Tuning a minibinder against MarR

The target is the regulatory protein MarR from Hallella multisaccharivorax.

Target sequence: MITDTCICHLHSLLRALNGIEADMQKATGLNLNEAMALCLLNGSEGDLMAGEIAEELGLTRSNTSKVIAVLEKEALIRRHVCPQDYRCQKFCITKKGKDKLEETKSKLSLPDELKEIE

Starting binder sequence: PPPSPEFIERVRKFLDNAEQLIDEIVKYAKEKSKDEDESEERREEARQMEKRMNRIIAKIRKELKMDDPDEDALEDFALMLILRLQKFLQFFFN

Predicted starting complex, target first:
Amino acid sequence: MITDTCICHLHSLLRALNGIEADMQKATGLNLNEAMALCLLNGSEGDLMAGEIAEELGLTRSNTSKVIAVLEKEALIRRHVCPQDYRCQKFCITKKGKDKLEETKSKLSLPDELKEIE
Amino acid sequence: PPPSPEFIERVRKFLDNAEQLIDEIVKYAKEKSKDEDESEERREEARQMEKRMNRIIAKIRKELKMDDPDEDALEDFALMLILRLQKFLQFFFN
């Protein structure tokens, strides 16, 4: 059985993380799902289809399309046609996308619950 | 240049803290699910969120075991874990 103290701790952590997201959005212009998509594509060994991005992020197809559209409009990702199927499209992070991700990381501060020793 | 021992220790502590927090959230989610008759779809979504976080944790642990850990990779994985943890907490309290 979880205690009331544990719930207050988790709620406090959520408030701290929401603050970090707000700072990230002001600094970079990216929301949580957009930042997660860049991280996913940067860490992926291969390029990903929209369906794979949706599955990994736990997003609907519609929300995934919106995320991709934002990232593509900003030239942070690019699409290309699969060799075996012209209707298949895959996405990869661009150099600009990698730079944006590094900028995002440099401007984040961790909450005390997750903070590393300085 | 290889990451400093201080950086590696910070990543290890971050990972331990994250794992403990995930365990606490999962434990509470199971208790809440019993009280509120949550749908199987919501339970499956929670399981998928936990799975995604555990995969990132595994990648961090694998990188930490390498002879020359990649600091940029560790930072990317840590960022992804933080963002996934926030999404899990938003889901949990929603």
């Amino acid at each position: 059985m979880i205690t009331d103290t544990c719930i207050c701790h988790l709620h406090s952590l959520l408030r701290a993380l929401n603050g970090i997201e707000a700072d990230m959005q002001k600094a970079t212009g990216l929301n949580l799902n957009e930042a997660m998509a860049l991280c996913l594509l940067n860490g992926s060994e291969g390029d990903l289809m929209a369906g794979e991005i949706a599955e990994e992020l736990g997003l609907t197809r519609s929300n995934t399309s919106k995320v991709i559209a934002v990232l593509e409009k900003e030239a942070l990702i690019r699409r290309h046609v699969c060799p075996q199927d012209y209707r298949c499209q895959k996405f990869c992070i661009t150099k600009k996308g990698k730079d944006k991700l590094e900028e995002t990381k440099s401007k984040l501060s961790l909450p005390d619950e997750l903070k590393e020793i300085e | 240049p290889p990451p400093s021992p201080e950086f590696i220790e910070r990543v290890r502590k971050f990972l331990d803290n994250a794992e403990q927090l995930i365990d606490e959230i999962v434990k509470y989610a199971k208790e809440k699910s019993k009280d509120e008759d949550e749908s199987e779809e919501r339970r499956e979504e929670a399981r998928q969120m936990e799975k995604r976080m555990n995969r990132i944790i595994a990648k961090i642990r694998k990188e930490l075991k390498m002879d020359d850990p990649d600091e940029d990779a560790l930072e990317d994985f840590a960022l992804m874990l933080i963002l996934r943890l926030q999404k899990f907490l938003q889901f949990f309290f929603n």

Every structure and binding effect described here is computed rather than measured.

The first mutant combines Y28V and K87Y, and its predicted affinity for MarR decreases. The binder's Val28 keeps the tyrosine's contacts with target Ile2 and Ile7. Tyr87 still hydrogen bonds to target Asn33 but loses the lysine's bond to the Leu57 backbone, and binder Gln90 lets go of target Asn18. Those missing bonds may be the cost. The starting design remains the parent, meaning the best design so far and the base for the next mutant.

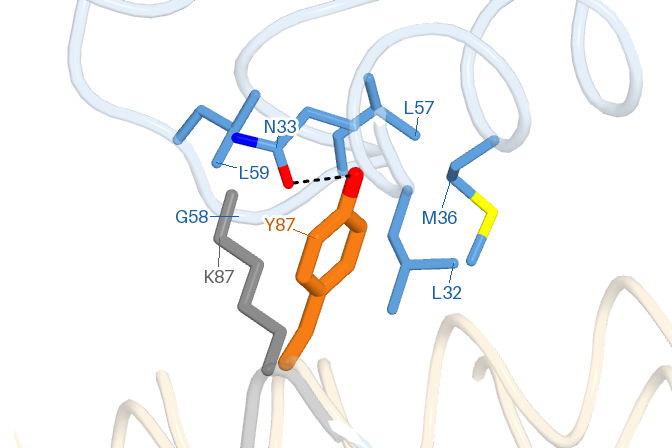
K87Y near target Asn33, Met36 and Leu57, with the old side chain gray, the new one orange and target residues blue. In every panel, a dashed line is a polar contact in that particular model; the text counts only contacts that most of the models share.

R10Y with R55E leaves the binder's modelled hold about as it was. Position 10 trades target Glu116 for Leu110, while position 55 turns a salt bridge with target Glu56 into a meeting of like charges. Binder Arg52 picks up a salt bridge to that glutamate, which may compensate. Neither replacement is kept.

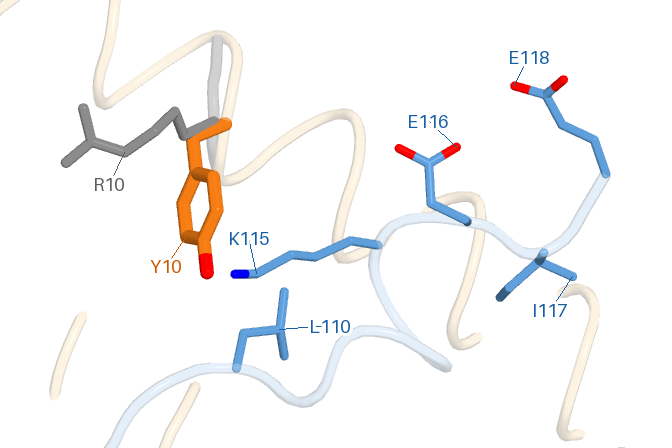
R10Y beside target Leu110 and Glu116.

Carrying R55K and M80L, the binder is expected to bind much like the parent. Both replacements preserve the local chemistry: Lys55 still pairs with target Glu56, and Leu80 covers target Met36, Cys39 and Leu40 as the methionine does. The parent stays.

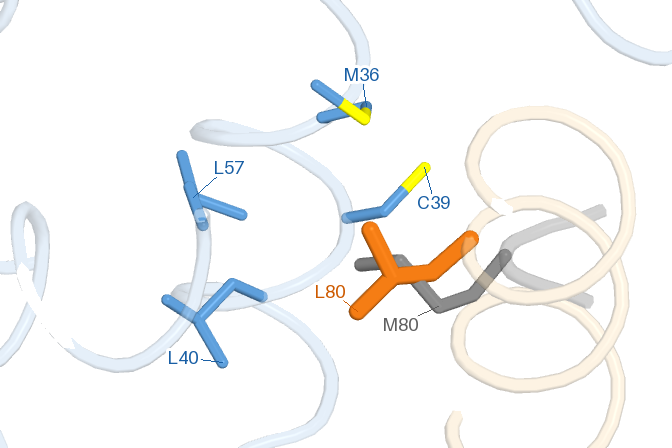
M80L with target Met36, Cys39 and Leu40.

Predicted affinity falls for the mutant with L85T and L89Y. Thr85 settles against target Leu17, but Tyr89 keeps only target Leu14, giving up Leu13. The bond from binder Gln90 to target Asn18 also disappears. A bulky ring with a polar tip may fit poorly among these leucines, although its effect cannot be separated from the threonine's.

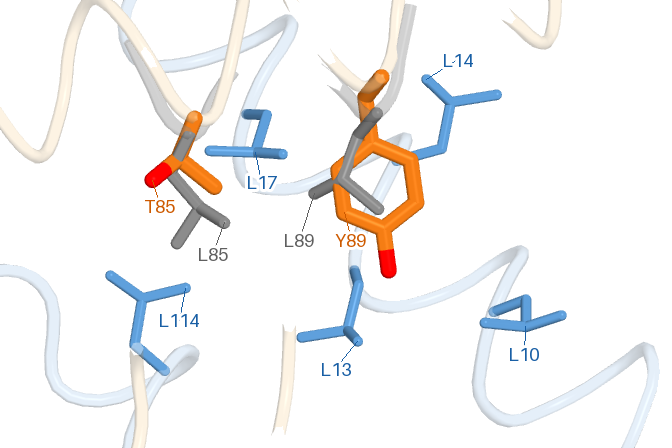
L89Y and L85T among target Leu13, Leu14 and Leu17.

Q48R and L79M leave the computed hold essentially unchanged. Position 48 has little to do with the target either way. Met79 retains target Lys105 and exchanges Cys39 for Leu101, Thr104 and Leu108. The flexible side chain seems to shift its packing without a net benefit, and the pair is set aside.

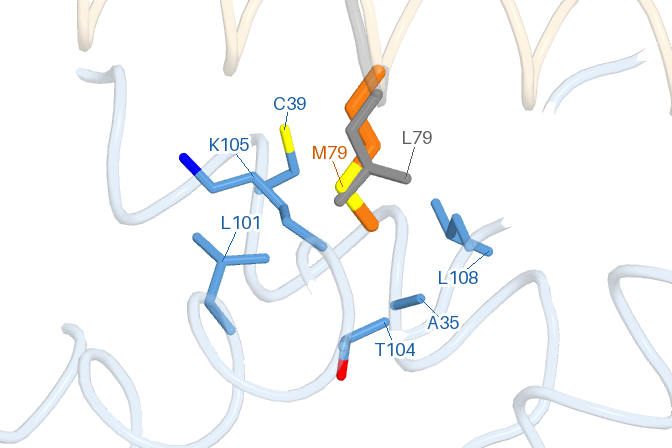
L79M with target Cys39, Leu101, Lys105 and Leu108.

With E31V, D76I and L83I, the binder is predicted to be far weaker than the parent. It cannot be placed reliably on MarR, so only the old contacts offer clues. Binder Glu31 hardly reaches the target, but Asp76 bonds to target Asn42 and Lys105, and Leu83 nestles against target Leu32, Ala35 and Met36. Isoleucine cannot make aspartate's polar interactions, and it branches closer to the backbone than leucine. Either difference could matter.

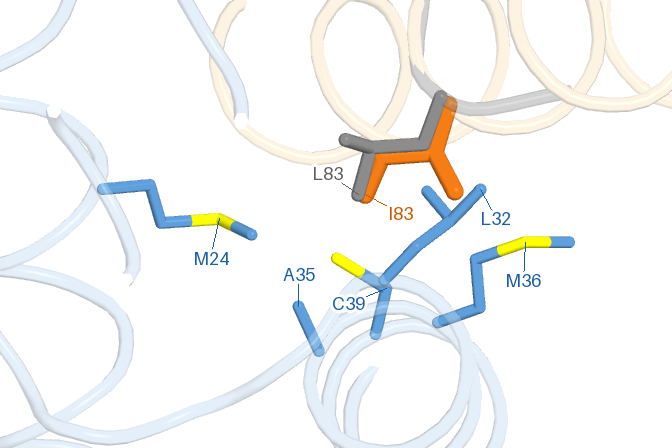
L83I, overlaid on the parent's pose, near target Leu32, Ala35 and Met36.

The modelled affinity of the mutant with R55Y and F93H drops sharply, again with no trustworthy binding geometry. In the parent, Arg55 pairs with target Glu56, and Phe93 lies across target Ile7, Leu10, His11 and Leu14. Since an earlier mutant tolerates charge reversal at position 55, suspicion falls on putting a smaller, more polar histidine on this largely hydrophobic patch. The tyrosine could still contribute.

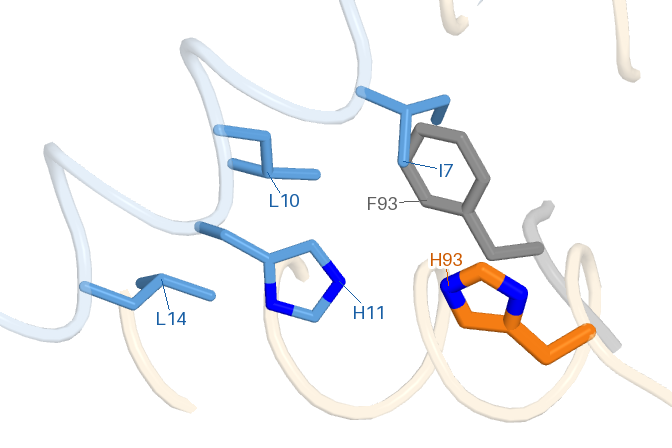
F93H with target Ile7, Leu10, His11 and Leu14.

L79I together with Q90L loosens the predicted hold. Ile79 touches target Cys39 and Lys105 just as leucine does, though neighboring binder Met80 slips off target Met36. Leu90 rests on target Leu14 but cannot supply glutamine's hydrogen bond to Asn18. The new packing apparently does not repay these losses.

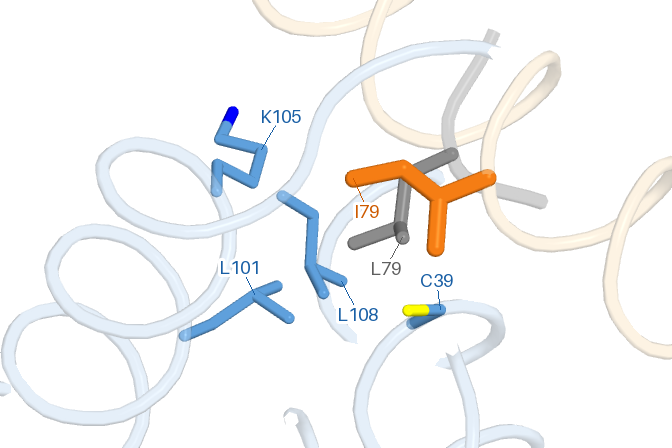
L79I beside target Cys39 and Lys105.

Carrying N17E, L21I and L79F, the binder is expected to be far stronger than the parent. Position 17 only grazes MarR before and after, and Ile21 keeps target Leu13 while adding Leu114. Phe79 holds on to target Cys39 and Lys105 and also reaches Leu101 and Leu108, while binder Ile82 gains Leu108 too. The broad ring seems to span a pocket that leucine, isoleucine and methionine each cover only in part. That is a plausible explanation, but the replacements are not tested separately, and all three pass into the new parent.

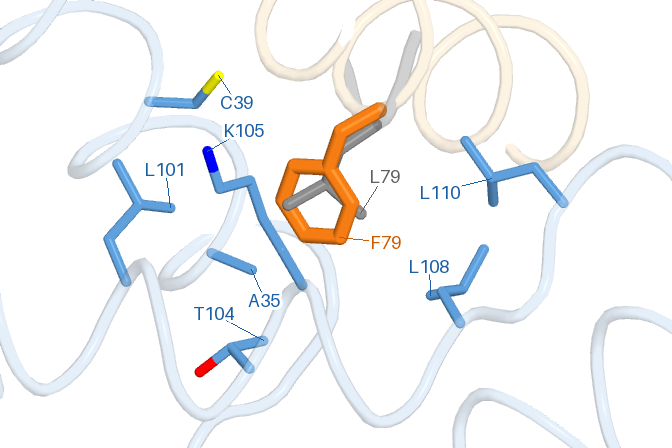
L79F among target Cys39, Leu101, Lys105 and Leu108.

Computed affinity decreases for the mutant with I25Q and L89F. Gln25 still meets target Leu10, though it brings a polar amide to a greasy contact. Where Leu89 touches target Leu10, Leu13 and Leu14, Phe89 touches only Leu14. Binder Gln86 and Gln90 also lose their hydrogen bonds to target Asn18. As with tyrosine, a ring at position 89 may be an awkward shape for this surface.

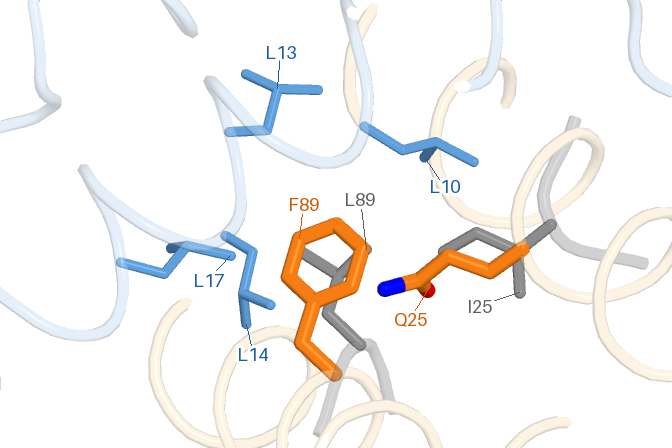
L89F and I25Q near target Leu10, Leu13 and Leu14.

I82L and L89A leave the modelled grip looser than the parent's. Leu82 keeps target Leu110 but swaps Leu108 for Ile20, and the short Ala89 makes no lasting contact with the target's leucines. Binder Phe79 also comes away from target Cys39. Thinner hydrophobic packing is the likely cause, and either replacement could be responsible.

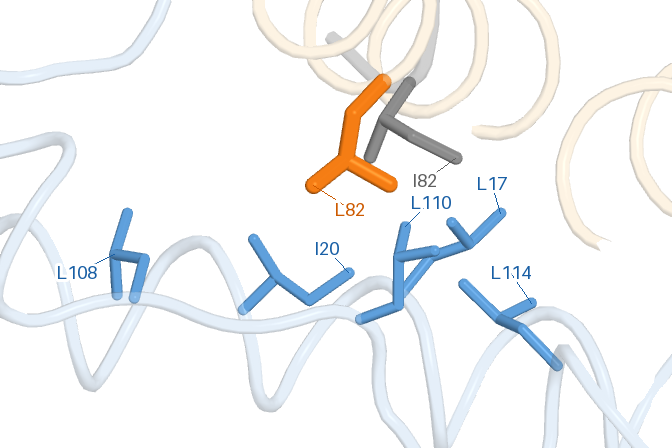
I82L with target Ile20, Leu108 and Leu110.

With K51Q and Q86K, the binder is predicted to be stronger than the parent. Position 51 has no consistent partner on MarR in either form. Gln86 hydrogen bonds to target Asn18, Glu21 and the Leu17 backbone. Lys86 gives up the backbone bond but keeps Asn18, forms a salt bridge with Glu21 and lays its long chain against target Leu14, Leu17 and Leu32. A hydrocarbon stem with a positive tip plausibly suits leucines bordered by an acid, even though binder Gln90 loses its bond to Asn18. This mutant becomes the parent.

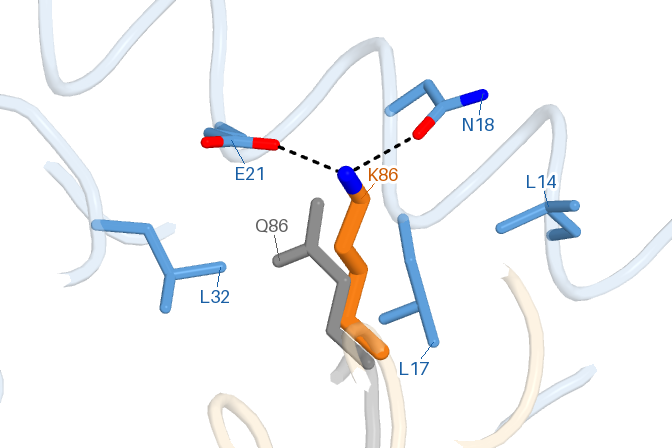
Q86K among target Leu17, Asn18, Glu21 and Leu32.

Predicted affinity is maintained in the mutant with K27L and E75D. Position 27 stays clear of the target. Glu75 merely brushes target Lys105, whereas Asp75 forms a salt bridge with it but also sits near the negative charge of target Glu102. Attraction and repulsion may cancel, and the parent is retained.

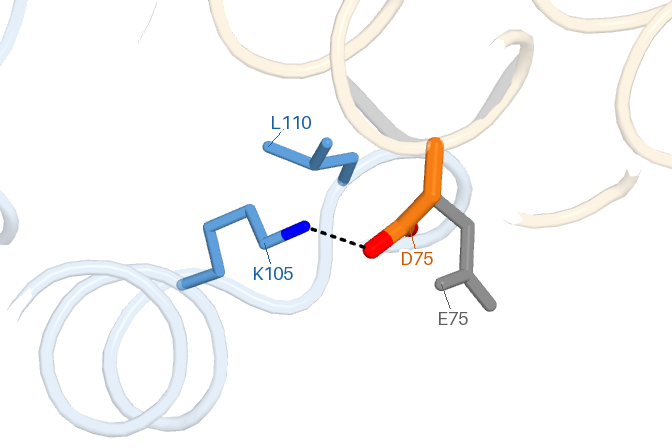
E75D near target Lys105 and Leu110.

A18V with E24N tightens the computed hold. Val18 just reaches target Leu114, which alanine does not engage. Asn24 gives up glutamate's hydrogen bond and packing with target His9 and rests on Cys6 instead. Elsewhere, binder Ile82 gains target Leu17, while binder Lys87 loses its bond to the target's Leu57 backbone. These mixed changes do not clearly explain the gain. Both replacements are carried forward.

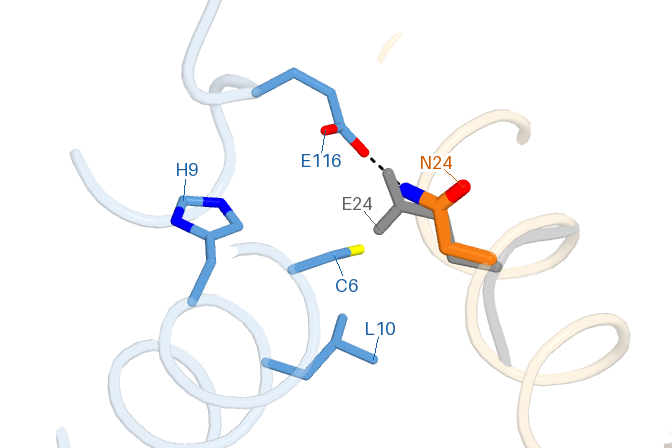
E24N beside target Cys6, His9 and Leu10.

Carrying K27L and M80L, the binder is expected to be much weaker than the parent. Leu27 now touches target Ile2, and Leu80 keeps target Met36 and Cys39 but misses Leu40. Binder Asp76 and Phe79 lose some packing, and binder Arg52 loses its bond to the backbone of target Glu56. Each replacement appears earlier in a neutral mutant, so their effect seems to depend on the surrounding sequence. The contacts alone do not account for so large a drop.

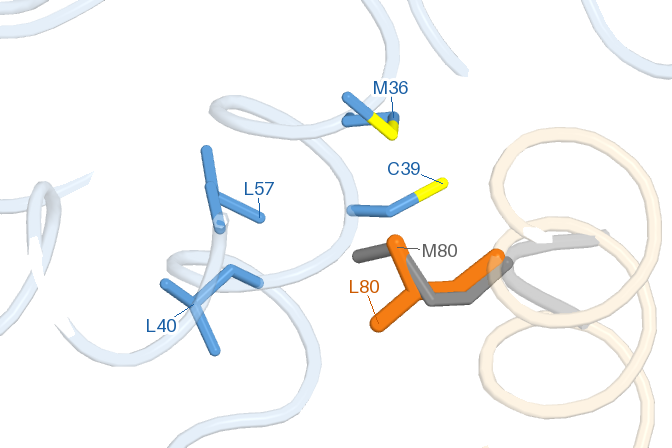
M80L near target Met36, Cys39, Leu40 and Leu57.

The mutant with Q20K and N24Q has about the same modelled affinity as the parent. Position 20 remains out of contact. The longer Gln24 keeps target Cys6 and adds Leu10, but binder Phe14 and Ile82 lose target Leu114 and Leu17, respectively. The changes may offset each other, and neither replacement is adopted.

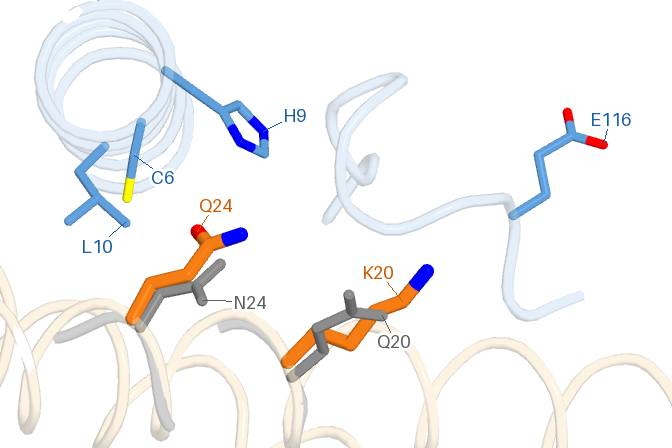
N24Q and Q20K with target Cys6, His9 and Leu10.

The best design overall carries N17E, A18V, L21I, E24N, K51Q, L79F and Q86K. It is predicted to bind far better than the starting design, with a confidently modelled interface.

Final binder sequence: PPPSPEFIERVRKFLDEVEQIIDNIVKYAKEKSKDEDESEERREEARQMEQRMNRIIAKIRKELKMDDPDEDALEDFAFMLILRLKKFLQFFFN

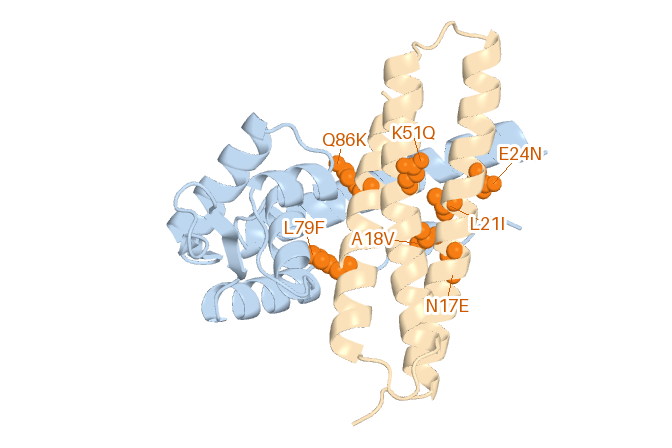
The final complex, with the target pale blue, the binder pale orange and side chains that differ from the start shown as orange spheres.

Against MarR, the predictions favor a binder whose third helix presents a closely fitted hydrophobic face. That means an aromatic Phe79 between target Cys39 and Leu108, the nonpolar Met80, Ile82 and Leu83 beside it, and Leu89 and Phe93 along the target helix bearing Leu10 and Leu14. The first helix adds packing through Phe14, Ile21, Ile25 and Tyr28, with Val18 and Asn24 favored as a pair. Among polar residues, the models favor a long, positive Lys86 facing target Glu21, and they retain Asp76 against target Asn42 and Lys105, and Lys87 against target Asn33.

The replacements to avoid all come from combined changes, so individual blame is uncertain. Predicted binding suffers in mutants with a ring or alanine at binder position 89, a more polar residue at 25 or 93, or isoleucine at both 76 and 83. Even leucine for Met80, tolerated in the starting design, looks risky once the surrounding interface has changed.